# Designing a minibinder for a Brassiceae C2 domain-containing protein

The starting design is a helical minibinder of 84 residues. It rests its second and third helices against strands and loops of its target, a C2 domain-containing protein from Brassiceae.

The target sequence, which may be one domain of the protein: MDAEGKAEGKRVQEAASTELVVDIYQGFTIDERDLTQPSKDPGYYRVLVWIDGKDVHGTKVVKSFVGFHQFNERLVIDLHSFDYKYIYIELQRGACFKDPGTSNGTVVMGRAKIRLPPWNSCNKFAFKANLIGLNSDPCVVAKGYLNVSMYLHRYRA

The starting binder: SEDDLTGEEREEYRRLFRRLIRLLKRMLRREARRLGRPLTRREVVRILRKALVKVVNSTDNAAVGEAVVERFKPVAREILEEYS

Structure prediction before any mutation:
């Protein structure tokens, strides 16, 4: 066993808080309107992230012309339980965003369901998350991607 | 933009764009044969998007991916004009 095993016996029972730190970097989405419209107008995009649906976090809105989105934003999500398994990610396109999940005229470009880091790990996990569509479409395998990283951060509240 | 690419990036861009065009032609022929009829405009749009996403997902270089998308959009629109 390594040195990390020795550390487990010290402070496990203290009143510690755990956060999921999610970094949202770049994304790519393209829908049918992007291919068919001659317009050179920008699109407006944001990413929503949640674990249980009652606590939804969102990035700022970014402006994109070619379907590539530069979010480069950190989201911090409080973990209230050890039993969470997944984080859910949704990339949205809209004309105007006021509050997460309440924008009129918002289109969901794609979603990802990602397994959380192992509880006993402090390592950072970086990956390209495939975004899939909401509607059943037998020809759709992936609608884009989102570059993300995440790790668990423990601290005393 | 393709003008912002390094020599190596430009070569990757050219390779990916050729792959995209070959993949697209294959997918269009295959689907028309499977259905036994000419494709509808909506079906062509779906195939265009699927091919583009697959090729862009195959590179980790965002600048190259952007160049492919920029170059492909006018090609896609030209193709779609044949399916009014």
């Amino acid at each position: 066993m390594d040195a990390e095993g020795k550390a487990e016996g010290k402070r496990v029972q203290e009143a510690a808080s755990t956060e999921l730190v999610v970094d949202i970097y770049q994304g790519f989405t393209i829908d049918e309107r992007d291919l068919t419209q001659p317009s050179k107008d920008p699109g407006y995009y944001r990413v929503l992230v949640w674990i249980d649906g009652k606590d939804v976090h969102g990035t700022k809105v970014v402006k994109s012309f070619v379907g590539f989105h530069q979010f480069n934003e950190r989201l911090v999500i409080d973990l209230h339980s050890f039993d969470y398994k997944y984080i859910y990610i949704e990339l949205q396109r809209g004309a105007c965003f006021k509050d997460p999940g309440t924008s009129n005229g918002t289109v969901v470009m794609g979603r990802a369901k990602i397994r959380l880091p192992p509880w006993n790990s402090c390592n950072k996990f970086a990956f390209k998350a495939n975004l899939i569509g909401l509607n059943s479409d037998p020809c759709v395998v992936a609608k884009g991607y989102l570059n993300v990283s995440m790790y668990l951060h423990r601290y005393r509240a | 933009s393709e003008d912002d690419l390094t020599g190596e990036e430009r070569e990757e861009y050219r390779r990916l764009f050729r792959r995209l065009i070959r993949l697209l032609k294959r997918m269009l022929r295959r689907e028309a044969r499977r259905l036994g009829r000419p494709l509808t405009r909506r079906e062509v749009v779906r195939i265009l998007r699927k091919a583009l996403v697959k090729v862009v997902n195959s590179t980790d270089n965002a600048a190259v991916g952007e160049a492919v998308v920029e170059r492909f959009k006018p090609v896609a629109r030209e193709i779609l004009e044949e399916y009014s």

Binder residues L52, V56 and V69 cover a hydrophobic patch formed by the target's F28, I30, V66 and F68. On helix 2, the binder's V45, R49 and V53 also reach the target's E32, D31 and K143, respectively. Where that helix runs into a loop, binder N57 and T59 make backbone hydrogen bonds to target K128, and binder D60 forms a salt bridge with it.

All structures and outcomes here come from a prediction model, with nothing measured in a lab. Each mutant is built on and compared with the best design so far, called the reference.

1. What does V53I/V69L do? Both changes enlarge a binder valine: V53 on helix 2 touches target K143, and V69 on helix 3 touches target F28, V66 and F68. The mutant comes out behind in the prediction and is dropped. I53 adds contacts with target F28 and I30, while L69 loses F28. Leucine may fit the patch less well, though this pair cannot separate the two effects.

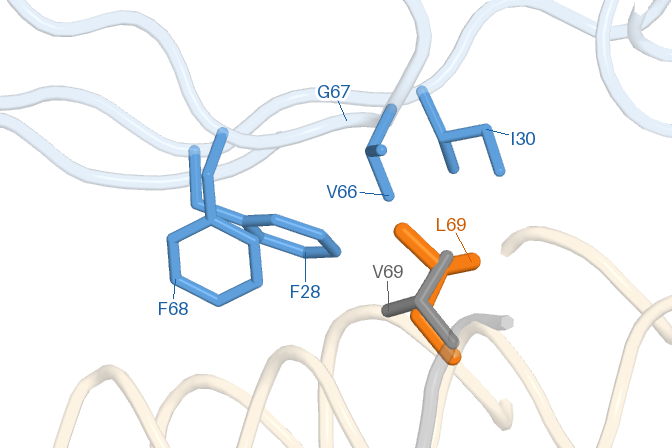
V69L is shown with the old side chain in gray, the new one in orange, and target residues including F28, V66 and F68 in blue. Here and below, any dashes link polar atoms that lie close in one sampled model; only those that persist from model to model count as bonds in the text.

2. How does G65W fare? The binder's G65, on helix 3, only grazes target F68. The calculation strongly disfavors tryptophan here, so glycine stays. The model cannot place this mutant on the target with confidence, which suggests that the helix lies too close to the surface to admit a large ring.

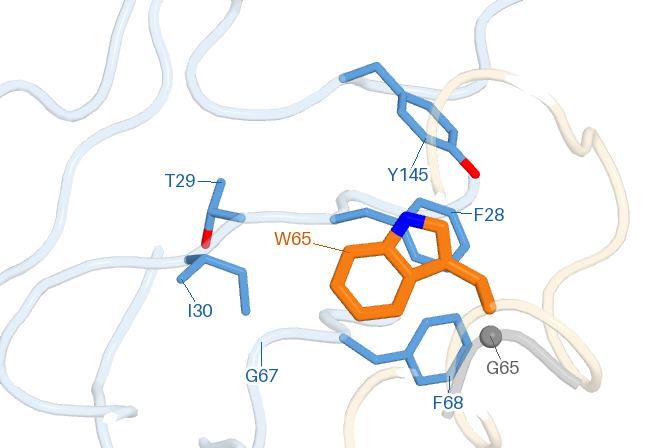
G65W is drawn with target F28, I30, F68 and Y145.

3. What about E66V? The binder's glutamate on helix 3 leans on target F68. The prediction comes out about level, and the reference stands. Valine touches F68 too, so this contact probably depends on side-chain carbons more than on charge.

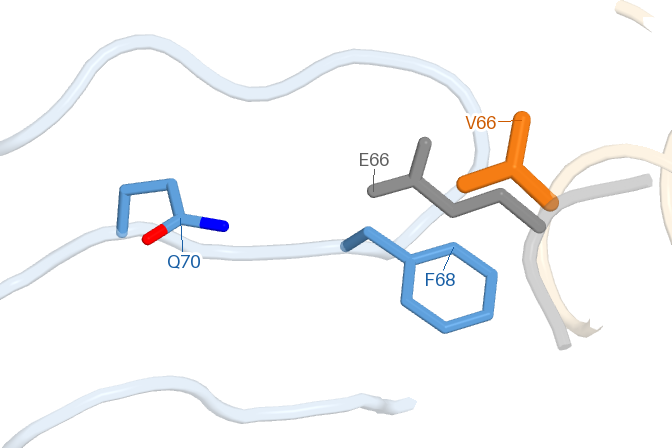
The binder's E66V appears beside target F68 and Q70.

4. What happens with R77P? Farther along helix 3, the binder's R77 brushes target L35, Q37 and P38. The calculation has no real preference, and the change is not kept. Proline rests on target P38, while binder R49, E66 and A76 pick up target K143, V66 and L35, respectively. Meanwhile R49 leaves target D31, and binder T59 loses its backbone hydrogen bond to target K128. The gains and losses may simply cancel.

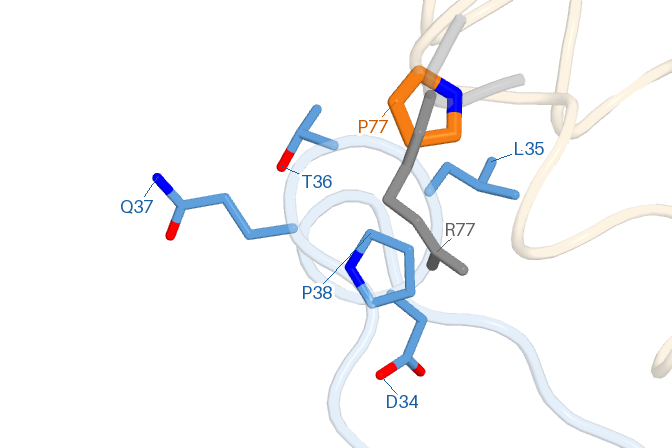
R77P is shown with the target stretch from D34 to P38.

5. How does V69M compare? The binder's V69 sits against target F28, V66 and F68. Methionine comes out far behind in the prediction and is discarded. No reliable arrangement of the complex emerges. Since both residues are hydrophobic, shape is the likely issue, with a long side chain taking a space suited to a compact one.

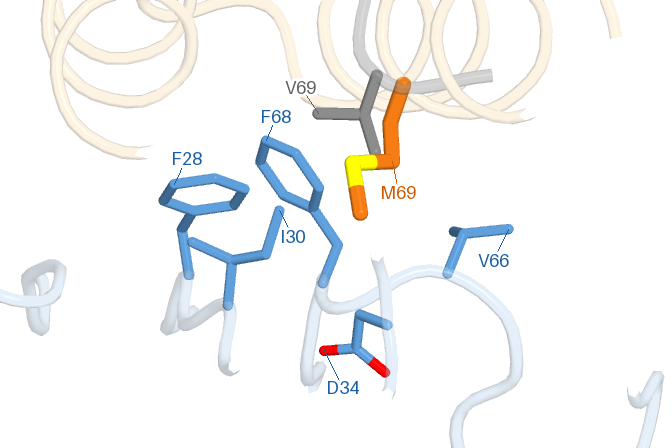
V69M is drawn among target F28, I30, V66 and F68.

6. What comes of P38E/K50D? Neither the binder's P38, in a loop, nor its K50, on helix 2, keeps up a contact with the target. The pair is favored by the calculation and becomes the reference. E38 remains out of steady contact, while D50 now meets target V140. That contact may help, as may a more negative charge near target K143, but neither change is tested alone, so neither can take the credit.

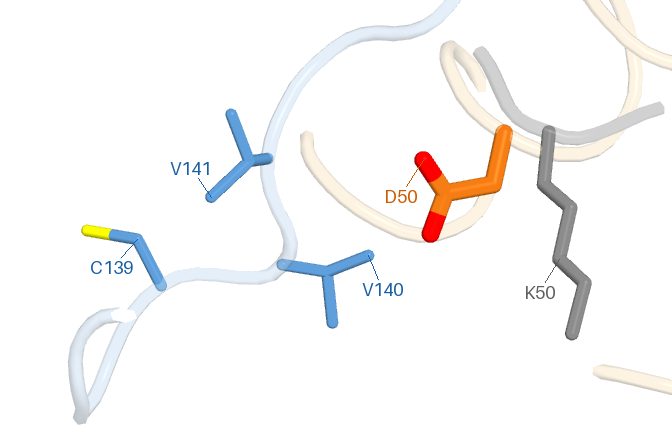
K50D appears with target C139, V140 and V141.

7. What is the effect of A76Y? The binder's A76, on helix 3, makes only glancing contact with target L35. Tyrosine is heavily disfavored by the calculation, and alanine remains. Yet Y76 lies against L35 and hydrogen bonds to its backbone. These contacts do not explain the result, a reminder that adding interactions need not improve a design.

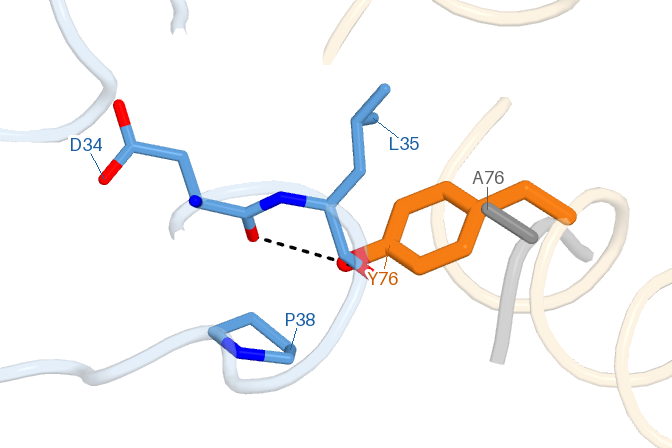
A76Y is shown beside target D34, L35 and P38.

8. Where does N57S land? Near the end of helix 2, the binder's N57 makes a backbone hydrogen bond to target K128. Serine comes out ahead in the prediction and joins P38E/K50D in the reference. It preserves that bond and also settles against target Y145. A compact, hydroxyl-bearing side chain plausibly fits beside the ring better than asparagine's amide does.

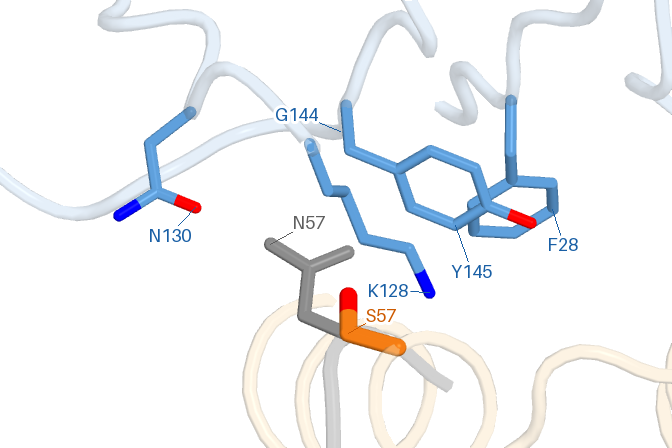
N57S is drawn with target F28, K128, N130 and Y145.

9. What does R46K bring? The binder's R46, on helix 2, has no lasting contact with the target. Mutant and reference are roughly tied in the prediction, so arginine is retained. Lysine just skims target E32. Keeping a long, positive side chain at the edge of the interface probably disturbs little.

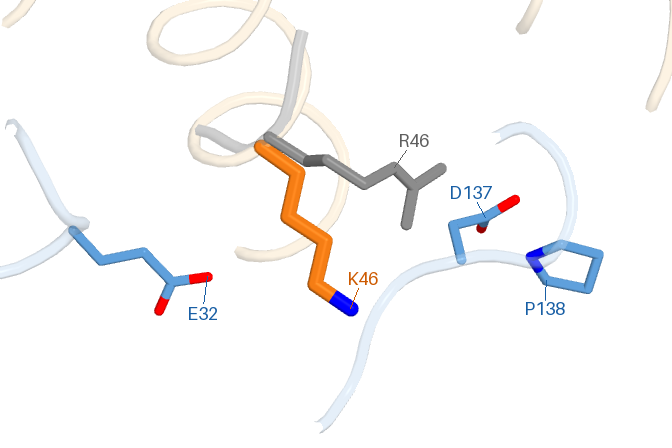
R46K appears with target E32, D137 and P138.

10. How does V56K/E66D turn out? The binder's V56, on helix 2, lies against target F28 and F68, and its E66 also touches F68. The calculation disfavors the pair by a wide margin, and both changes are dropped. The modelled placement is too uncertain to read contacts from. Burying a charged lysine against aromatic rings is a plausible cost, although the shorter aspartate could contribute.

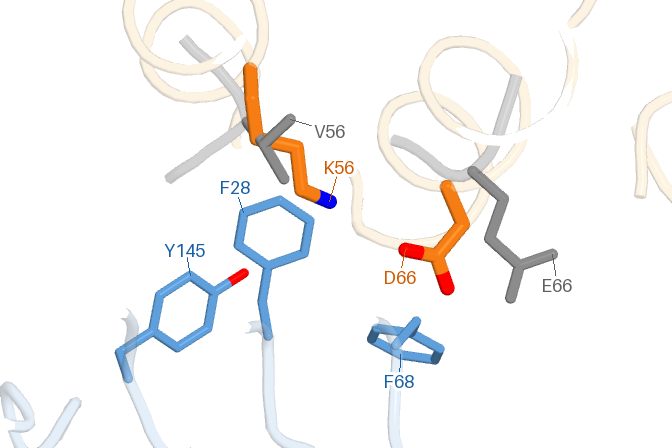
V56K/E66D is shown with target F28, F68 and Y145.

11. What follows from D50W/S57W? In the current reference, binder D50 touches target V141, while binder S57 has its backbone hydrogen bond to target K128 and its contact with Y145. The tryptophans come out behind in the prediction and are not carried forward. Those interactions all survive, and W57 also presses against target K128 and N130, so the contacts offer no clear cause. Bulk at either site, or the lost charge at position 50, could be responsible.

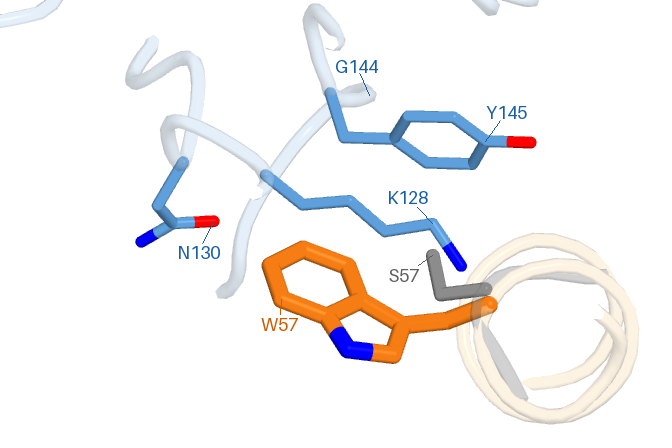
S57W is drawn beside target K128, N130, G144 and Y145.

12. And R46Y? The binder's R46 still has no consistent partner on the target. This mutant is disfavored by the calculation, leaving the reference as it is. Tyrosine finds no steady partner either, so direct contacts cannot account for the drop. Because lysine is tolerated here, positive charge or flexibility may matter.

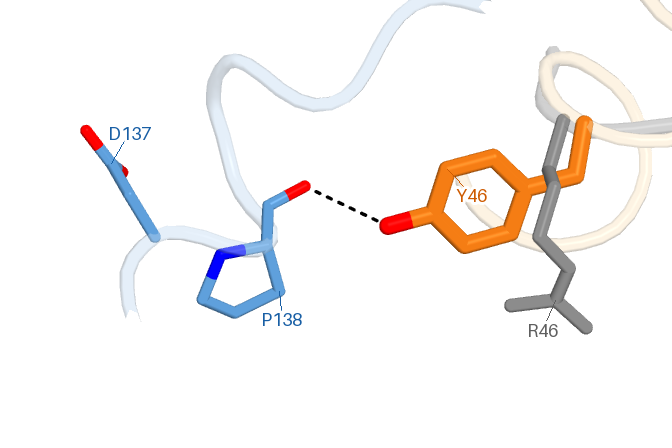
R46Y appears with target D137 and P138.

13. What does the model make of V56Y/V69I? Both binder valines touch target F28 and F68, and V69 also meets target V66. The mutant falls far behind in the prediction and is set aside. It yields no trustworthy structure of the complex. Crowding over the hydrophobic patch seems likely, though the pair does not reveal each change's share.

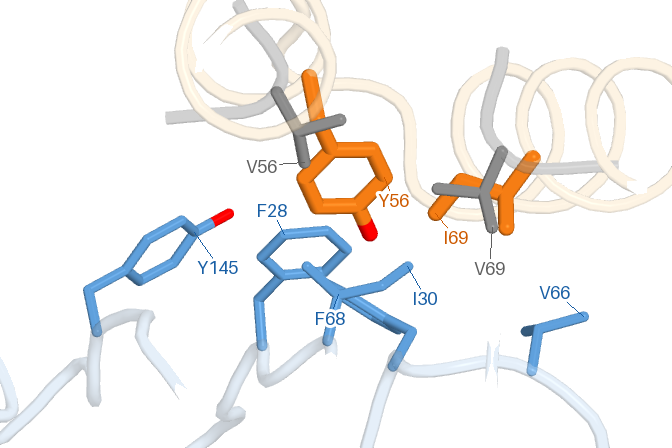
V56Y/V69I is shown among target F28, I30, V66, F68 and Y145.

14. How does V69L do on its own? The binder's valine contacts target F28, V66 and F68. The calculation disfavors leucine, so valine stays. As in the first mutant, L69 loses F28. Elsewhere, binder E70 leaves target V66, binder D50 gains a salt bridge with target K143, and binder R49 no longer holds its positive charge close to that lysine. The seemingly better charge pairing apparently cannot make up for a poorer fit on the patch.

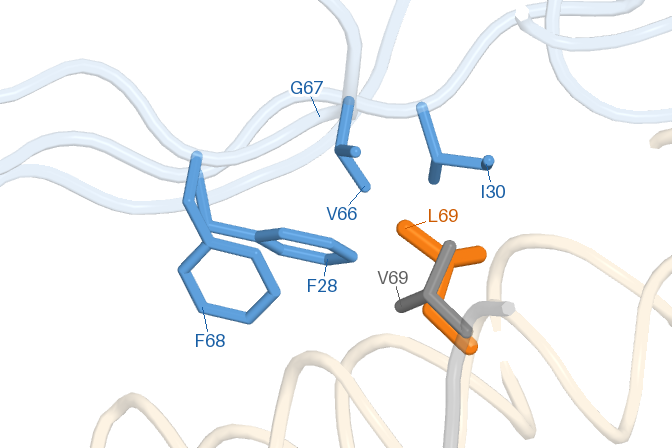
V69L is drawn with target F28, I30, V66 and F68.

15. What about V56Y alone? The binder's V56 rests on target F28 and F68. Tyrosine comes out a long way behind in the prediction and is rejected. It keeps both contacts and adds target Y145, while binder E66 gains target V66, so lost contacts are not the explanation. The large ring may strain the way helix 2 sits. This change would be enough to account for the V56Y/V69I result, which leaves isoleucine's effect unknown.

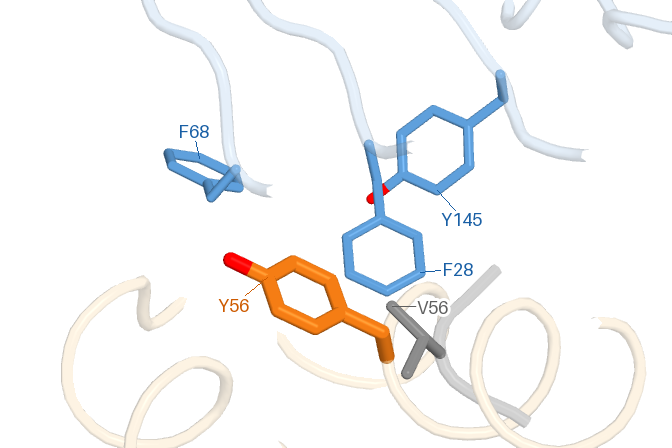
V56Y appears beside target F28, F68 and Y145.

16. What happens with S57T? The binder's S57 makes a backbone hydrogen bond to target K128 and touches target Y145. Threonine is favored by the calculation and enters the reference. Its partners are the same, so the contacts alone do not explain the gain. Its extra methyl group may fill the space beside Y145 more snugly while keeping the side chain small and polar.

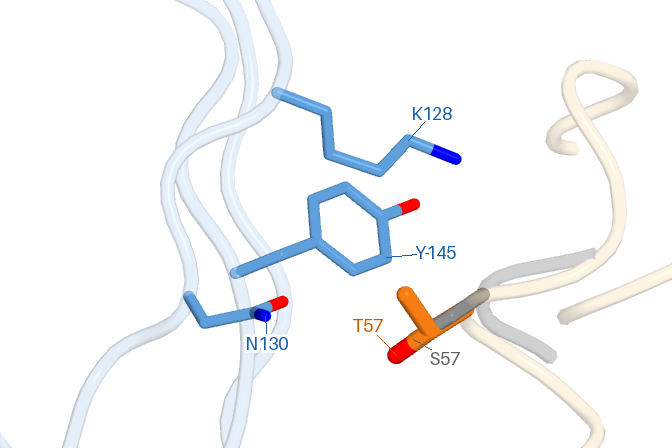
S57T is shown with target K128, N130 and Y145.

The best design overall carries P38E/K50D/N57T. It comes out far ahead of the start in the prediction, and its interface is modelled with confidence.

Its sequence: SEDDLTGEEREEYRRLFRRLIRLLKRMLRREARRLGRELTRREVVRILRDALVKVVTSTDNAAVGEAVVERFKPVAREILEEYS

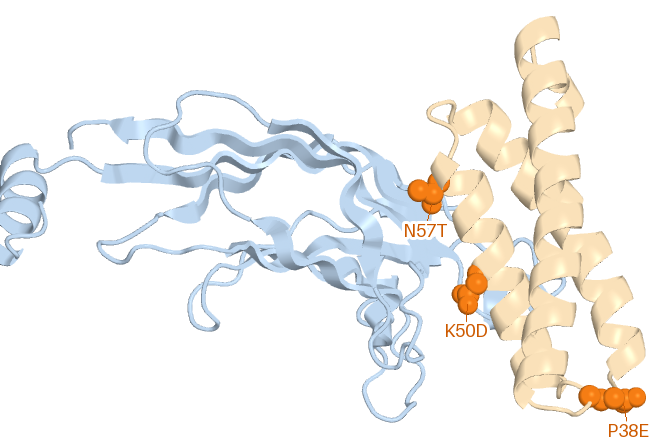
The whole final complex has the target in pale blue and the binder in pale orange, with the side chains of P38E/K50D/N57T as orange spheres.

What the predictions favor against this target is, first, a compact hydrophobic face over its F28, I30, V66 and F68. Binder L52, V53, V56 and V69 supply that face in the final design. Valine is the best residue tried at 56 and 69, with tyrosine at 56 and leucine or methionine at 69 each disfavored alone. Lysine at 56 is also suspect, though it is tested only in a pair. Large aromatics are best avoided at binder positions 65 and 76, where glycine and alanine do far better.

Beside that patch, the predictions favor a small hydroxyl-bearing residue at binder position 57, preferably threonine, against target Y145. Its backbone hydrogen bond to target K128 is joined by one from binder T59 and by the salt bridge from binder D60. Acidic residues at binder positions 38 and 50 are favored as a pair, and in the final model D50 touches target V141 and forms a salt bridge with target K143.

Along helix 3, binder F72 rests on target L35, while binder K73 and R77 hydrogen bond to the backbone of target D34 and Q37, respectively. The edges allow some freedom, since R46K, E66V and R77P are each about neutral, although R46Y is disfavored. Across the site, the predictions favor a close fit from modest side chains: every mutant that introduces a tryptophan or tyrosine comes out behind, even when it adds contacts.